Researcher: The target is a carbohydrate-binding module family 20 domain-containing protein from Kitasatospora cineracea.

Target sequence: MSSAPRRGDTAAAGTISPIDERWNVSDGAPAAAAFHATATTAYGQNPYLAGNLAELGGWDPAKAVPLTTGSGSYPVWSAGLQLPAGTPIAYEYLLKNPDGTVIWESGDNRTATTPPTGTFTADDTWR

Starting minibinder sequence: QRPRTPAARVAAARARREFREKTFDRLPPGKRRIVADSQRLVRRGMPVVEAGRLVRRAYRGTGASISEDDANRLLYKWKDAQ

A model of the two together, with the target as the first chain:
């Protein structure tokens, strides 16, 4: 190993270039995202996830991500999807009624940042 | 479907008012103006994203501002509550 390499080569032993560290962060790869929302629902009400990213429907309730639950998990509703890594997100939950009306949860949007690597997990309660 | 009782109609009206108060009436005045102007355009049939963008552009340089994300979120929440 020489002390002279300038580009992607390591310089002296033990030196890691910014380019190598950046590539190890999995730049450009989507991050797995798991959303869990605890909500008690009426028969036929279904919760959805809405948010600022296109993957979250751009706040359009018609494009919101459906959440699902099962007999062993209720009242926890879940969705898994891919989101850009290292990215700030804003989101909220909504309910769609059988008659087509939409109820948004109260309060301001929820915020988080997806990790540069690994899985993003949200554990929320309907408010 | 049969109309609900008088008490049920009062409760629904109260819930709509409380939603509006929590979501819109507490906004800072500049953001509230932008949202209100955008709502007028949406009532005339303009899509939410287009209305928000147009009004936000008109308010550039006035000291009043709101992010596109917040405008879209608030306008969709308002539209669903109509």
């Amino acid at each position: 190993m020489s002390s002279a390499p300038r580009r992607g080569d390591t310089a002296a032993a033990g030196t890691i270039s910014p380019i190598d560290e950046r590539w190890n962060v999995s730049d450009g790869a989507p991050a797995a995202a798991a959303f869990h929302a605890t909500a008690t629902t009426a028969y036929g009400q279904n919760p959805y996830l809405a948010g600022n990213l296109a993957e979250l429907g751009g706040w359009d309730p018609a494009k919101a991500v459906p959440l699902t639950t099962g007999s062993g998990s209720y009242p926890v509703w879940s969705a898994g999807l891919q989101l850009p890594a290292g990215t700030p997100i804003a989101y909220e939950y909504l309910l769609k009624n059988p008659d087509g009306t939409v109820i948004w949860e109260s309060g301001d949007n929820r915020t988080a940042t997806t990790p540069p690597t690994g899985t993003f997990t949200a554990d929320d309660t309907w408010r | 479907q049969r109309p609900r009782t008088p008490a049920a109609r009062v409760a629904a009206a109260r819930a709509r008012r409380e939603f509006r108060e929590k979501t819109f009436d507490r906004l800072p005045p500049g953001k509230r103006r932008i949202v209100a102007d955008s709502q007028r355009l949406v009532r005339r049939g303009m899509p939410v994203v287009e209305a928000g963008r147009l009004v936000r552009r008109a308010y550039r340089g006035t000291g009043a501002s709101i992010s596109e994300d917040d405008a879209n979120r608030l306008l969709y929440k308002w539209k669903d509550a109509q």

Modeller: Every structure and effect here is a computed prediction, and none has been confirmed by experiment.

Researcher: The first candidate is Y76H. The binder's Tyr76, on its fourth helix, rests against Trp59, Asp60 and Pro61 in a target loop. How does histidine fare?

Modeller: It ranks far lower than the starting design, which remains the incumbent. The model finds no reliable placement for the binder. Histidine is aromatic but smaller and more polar, so it probably covers that loop less well.

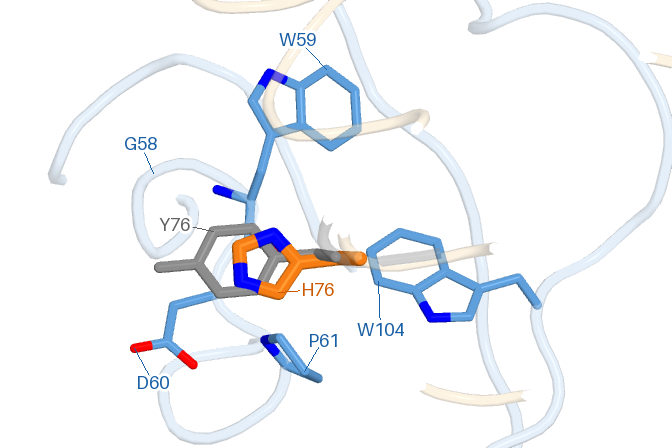
Y76H is overlaid on the earlier pose, with the old side chain gray, the new one orange and target residues, including Trp59, Asp60 and Pro61, blue. Dashes in these pictures mark polar contacts in a single prediction; the discussion ignores those that don't recur across predictions.

Researcher: What about K77M? The binder's Lys77 packs against the target's Glu92 and Trp104, forms a salt bridge with Glu92 and hydrogen-bonds to the Gly107 backbone.

Modeller: That change is computed to be strongly unfavorable, and the docking becomes uncertain. Methionine keeps a long, flexible chain but can neither pair with a carboxylate nor donate that hydrogen bond, which suggests that lysine's charged tip matters.

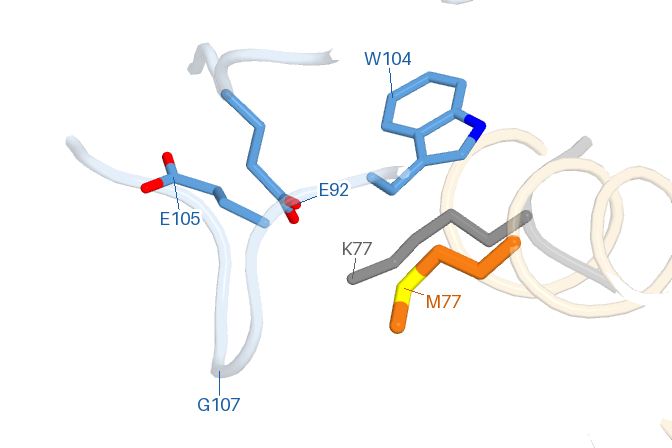
K77M is shown on the earlier pose beside the target's Glu92, Trp104 and Gly107.

Researcher: Next is R73I. The binder's Arg73 lies against the target's Trp59 and Asn109 and also makes a salt bridge with Glu92.

Modeller: This candidate is much less likely to bind, by the model, and has no trustworthy pose. Arginine can lay its flat, charged end against a ring while pairing with an acid. Isoleucine presumably lacks both the reach and the charge for this.

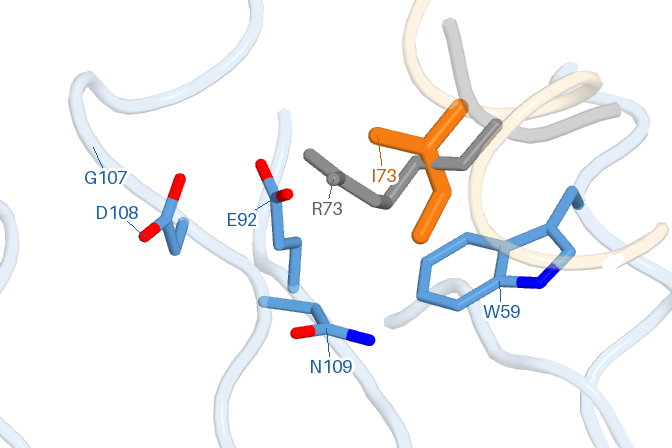
R73I is superimposed on the earlier pose near the target's Trp59, Glu92 and Asn109.

Researcher: And Y76E, which replaces the binder's ring over the target's Trp59, Asp60 and Pro61 with an acid?

Modeller: It is predicted to be severely deleterious, leaving the complex poorly defined. Glutamate offers no ring for packing and would bring negative charge close to Asp60. Together with histidine, it points to a need for a broad, mostly nonpolar surface.

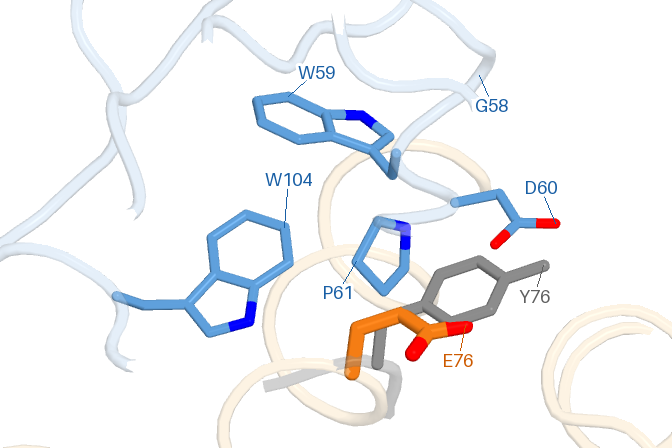
Y76E appears on the earlier pose with the target's Trp59, Asp60 and Pro61.

Researcher: What does R73P do in place of the arginine that touches the target's Trp59, Glu92 and Asn109?

Modeller: It is expected to reduce affinity sharply, and no dependable arrangement emerges. The salt bridge is impossible, and proline, lacking a backbone amide hydrogen, may also distort the helix that carries the binder's contacts.

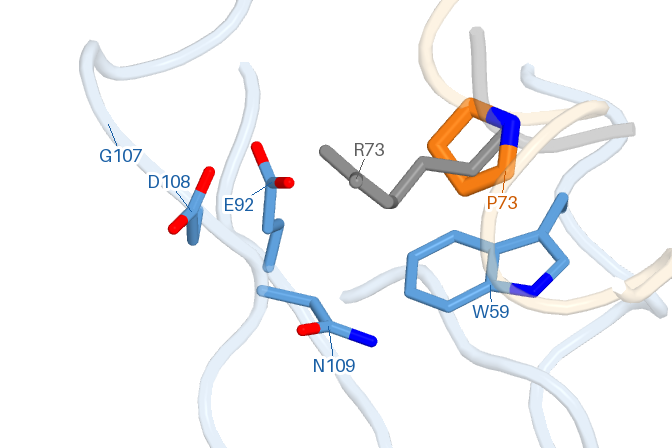
R73P is laid onto the earlier pose alongside the target's Trp59, Glu92 and Asn109.

Researcher: R73T puts a small polar side chain at the same spot, facing the target's Trp59 and Glu92. What happens?

Modeller: Threonine ranks far below the incumbent, with the binder's position unresolved. Its hydroxyl can form hydrogen bonds, but on so short a stem it is unlikely to replace arginine's link to Glu92.

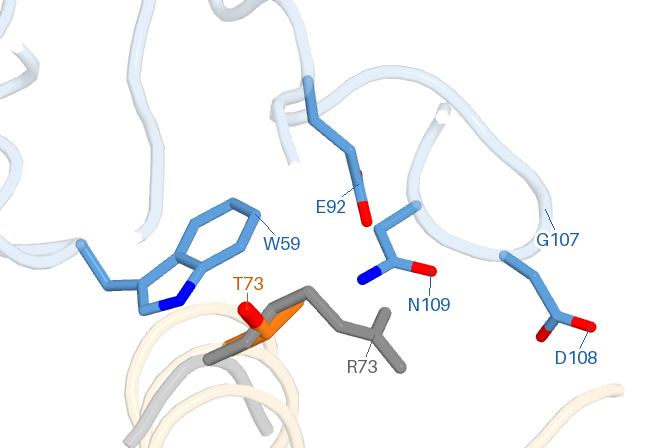
R73T is drawn on the earlier pose with the target's Trp59, Glu92 and Asn109.

Researcher: Now D80P. Near the end of the same helix, the binder's Asp80 contacts Val102 and Trp104 on a target strand and hydrogen-bonds to Trp104.

Modeller: The change is computed to be highly unfavorable, and the model cannot settle on a binding mode. Proline's side chain cannot accept a hydrogen bond, and it may disturb the helix end as well.

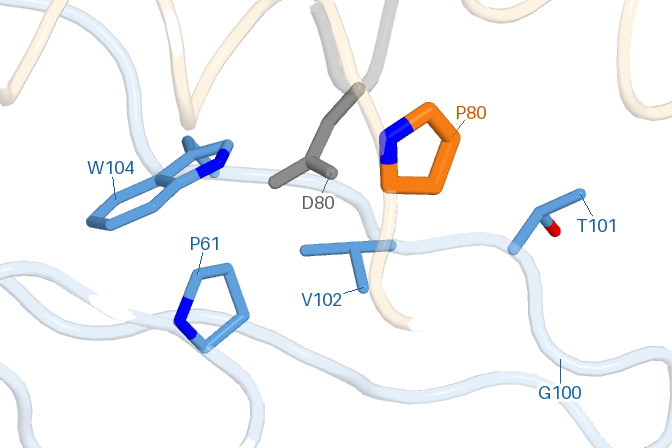
D80P is shown with the target's Pro61, Val102 and Trp104.

Researcher: At the other end of that helix, the binder's Asp69 sits against Asn52 in a target loop. How does D69V compare?

Modeller: It is far less likely to bind, by the model, and yields no convincing complex. Valine may be a poor neighbor for polar Asn52, and its branching suits helices poorly, though that light contact hardly explains so large an effect.

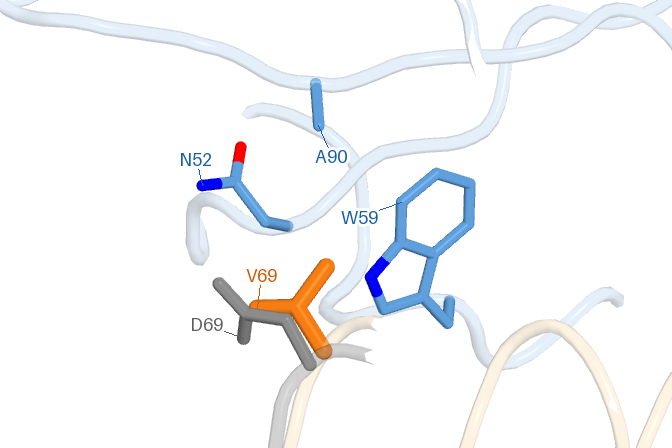
D69V is overlaid on the earlier pose near the target's Asn52, Trp59 and Ala90.

Researcher: R73W trades the binder's arginine, with its Glu92 salt bridge, for a large ring next to the target's Trp59. What is the prediction?

Modeller: It is predicted to be very deleterious, with no clear docking. Tryptophans can stack, but any such packing apparently fails to make up for the missing charge, and the rigid ring may not fit.

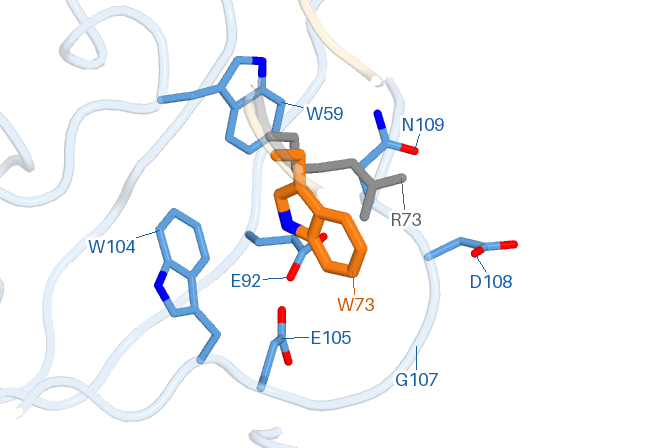
R73W is superimposed on the earlier pose among the target's Trp59, Glu92, Trp104 and Asn109.

Researcher: And R73Y, offering the target's Trp59 and Glu92 a ring with a hydroxyl instead of arginine?

Modeller: Affinity is expected to fall steeply, and the placement is again unreliable. A neutral hydroxyl seems no substitute for a positive group beside Glu92. The starting design is still the incumbent.

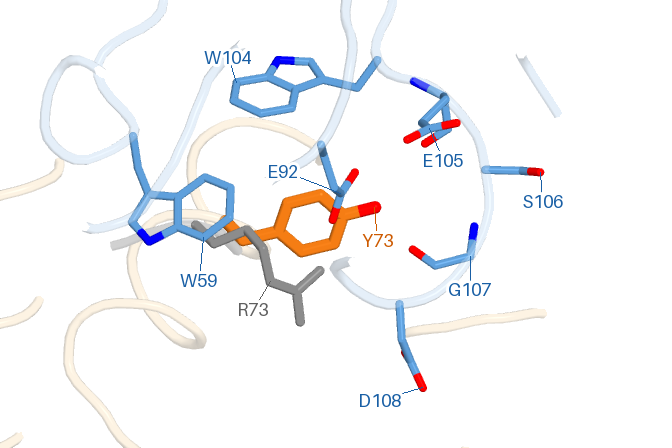
R73Y appears on the earlier pose with the target's Trp59, Glu92 and Gly107.

Researcher: Consider A71L. The binder's Ala71 is on the fourth helix too, but makes no persistent contact with the target.

Modeller: This candidate ranks far higher and becomes the incumbent. Leu71 has no lasting target contact either, but the binder shifts on the target. The contacts don't explain the gain. One possibility is that leucine fills space within the binder and changes how the helix is presented.

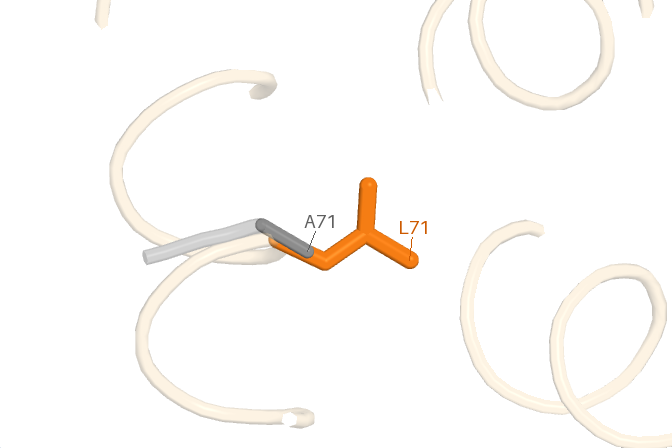
A71L is shown in close-up, with no target residue near enough to draw.

Researcher: With Leu71 in place, what about D80S? The binder's Asp80 touches the target's Val102 and Trp104, hydrogen-bonding to the latter.

Modeller: Serine is predicted to be beneficial, so it joins Leu71 in the incumbent. It keeps the Val102 contact and the hydrogen bond, but no longer packs against Trp104. The binder's Lys77 also loses its packing against Glu92, while keeping the salt bridge. A small neutral hydroxyl may supply the bond without the cost of holding a charge against a nonpolar patch.

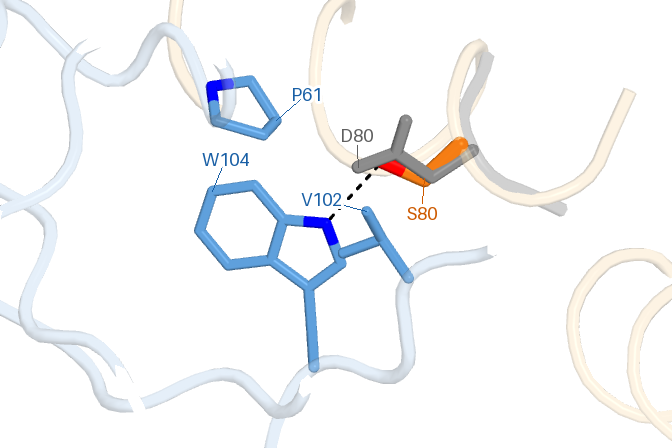
D80S is shown beside the target's Pro61, Val102 and Trp104.

Researcher: Then R73M. In this incumbent, the binder's Arg73 retains its contacts with the target's Trp59, Asn109 and Glu92, and hydrogen-bonds to the Gly107 backbone too.

Modeller: Methionine is computed to be heavily unfavorable, and confidence in the pose disappears. It comes closest to arginine's long, flexible shape, so shape alone seems insufficient. Every replacement so far lacks the positive, hydrogen-donating end, which is the likeliest common cause.

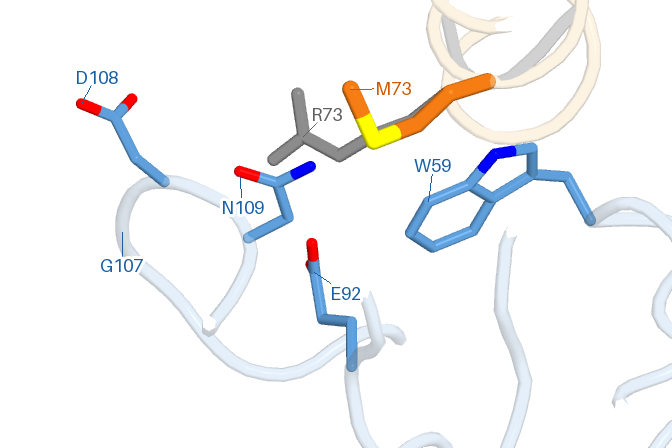
R73M is laid onto the earlier pose near the target's Trp59, Glu92, Gly107 and Asn109.

Researcher: What about S80A? The binder's Ser80 touches the target's Val102 and hydrogen-bonds to Trp104.

Modeller: The candidate ranks much lower, so serine stays. Ala80 still touches Val102, but the bond to Trp104 is gone. Since only the hydroxyl is removed, that bond probably matters greatly. Aspartate and serine can both make it, whereas alanine and proline cannot.

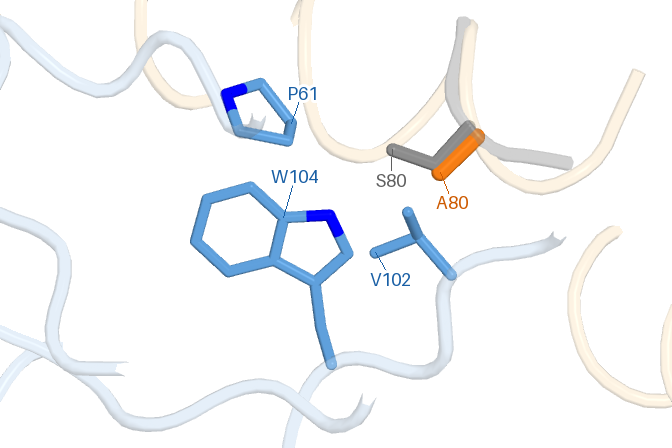
S80A is drawn with the target's Pro61, Val102 and Trp104.

Researcher: Next comes K77R. The binder's Lys77 now pairs with the target's Glu92 and lies against Trp104.

Modeller: It is expected to reduce affinity, and lysine is retained. Arg77 keeps both interactions and adds a hydrogen bond to the target's Glu105 backbone, so the contacts don't account for the drop. Perhaps its bulkier end fits less comfortably with the binder's Arg73 sharing Glu92. Positive charge seems necessary here without being sufficient.

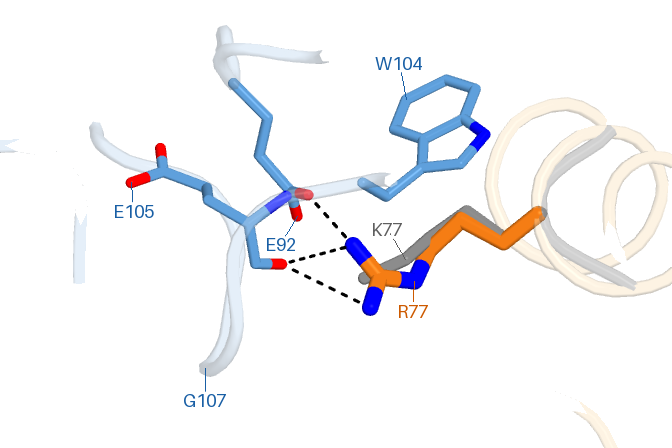
K77R is shown with the target's Glu92, Trp104, Glu105 and Gly107.

Researcher: And D69H, where the binder's aspartate rests against the target's Asn52?

Modeller: This candidate is more likely to bind, by the model, and takes over as the incumbent. His69 keeps the Asn52 contact and gains hydrogen bonding to the target's Trp59, both through the side chain and involving backbone. Its polar ring probably engages that loop in a way aspartate does not and valine's side chain cannot.

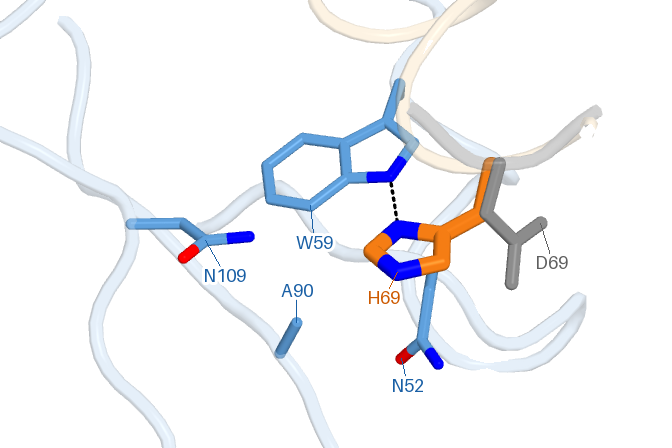
D69H appears beside the target's Asn52, Trp59, Ala90 and Asn109.

Researcher: Which design is best overall?

Modeller: The one carrying D69H/A71L/D80S. It ranks far higher than the start, and its predicted interface is confident.

Final sequence: QRPRTPAARVAAARARREFREKTFDRLPPGKRRIVADSQRLVRRGMPVVEAGRLVRRAYRGTGASISEHDLNRLLYKWKSAQ

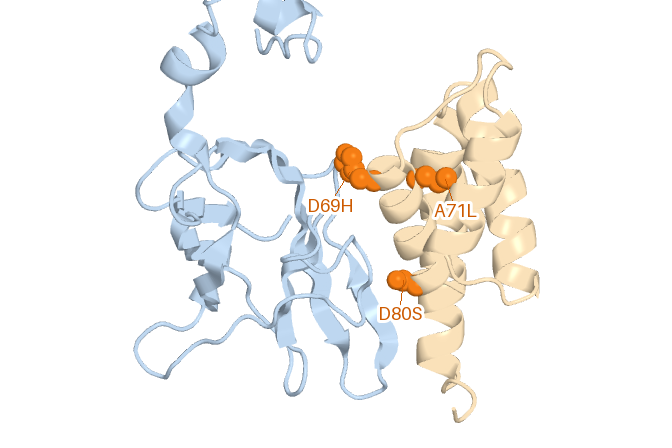
The final complex shows the target in pale blue and the binder in pale orange, with side chains that differ from the start as orange spheres.

Researcher: What does this target want from a binder?

Modeller: The predictions favor one helix face spanning the target's Trp59 loop, Glu92 and Trp104. At its center, the binder's Arg73 and Lys77 supply positive charge to Glu92. Arg73 also packs against the target's Trp59, Asp108 and Asn109 and bonds to the Gly107 backbone, while Lys77 lies on Trp104.

Binder position 76 favors tyrosine's broad ring over the Trp59 loop, and position 69 favors histidine for hydrogen bonding there. The binder's Asn72 also touches Trp59, though no candidate tests it. Position 80 favors a small hydrogen-bonding side chain, with serine the best tried. Leucine is favored at 71 despite making no steady target contact.

The predictions argue against uncharged residues at 73 or 77, arginine at 77, smaller polar or acidic residues at 76, valine at 69, proline in the contact helix, and losing the hydrogen bond from position 80 to the target's Trp104.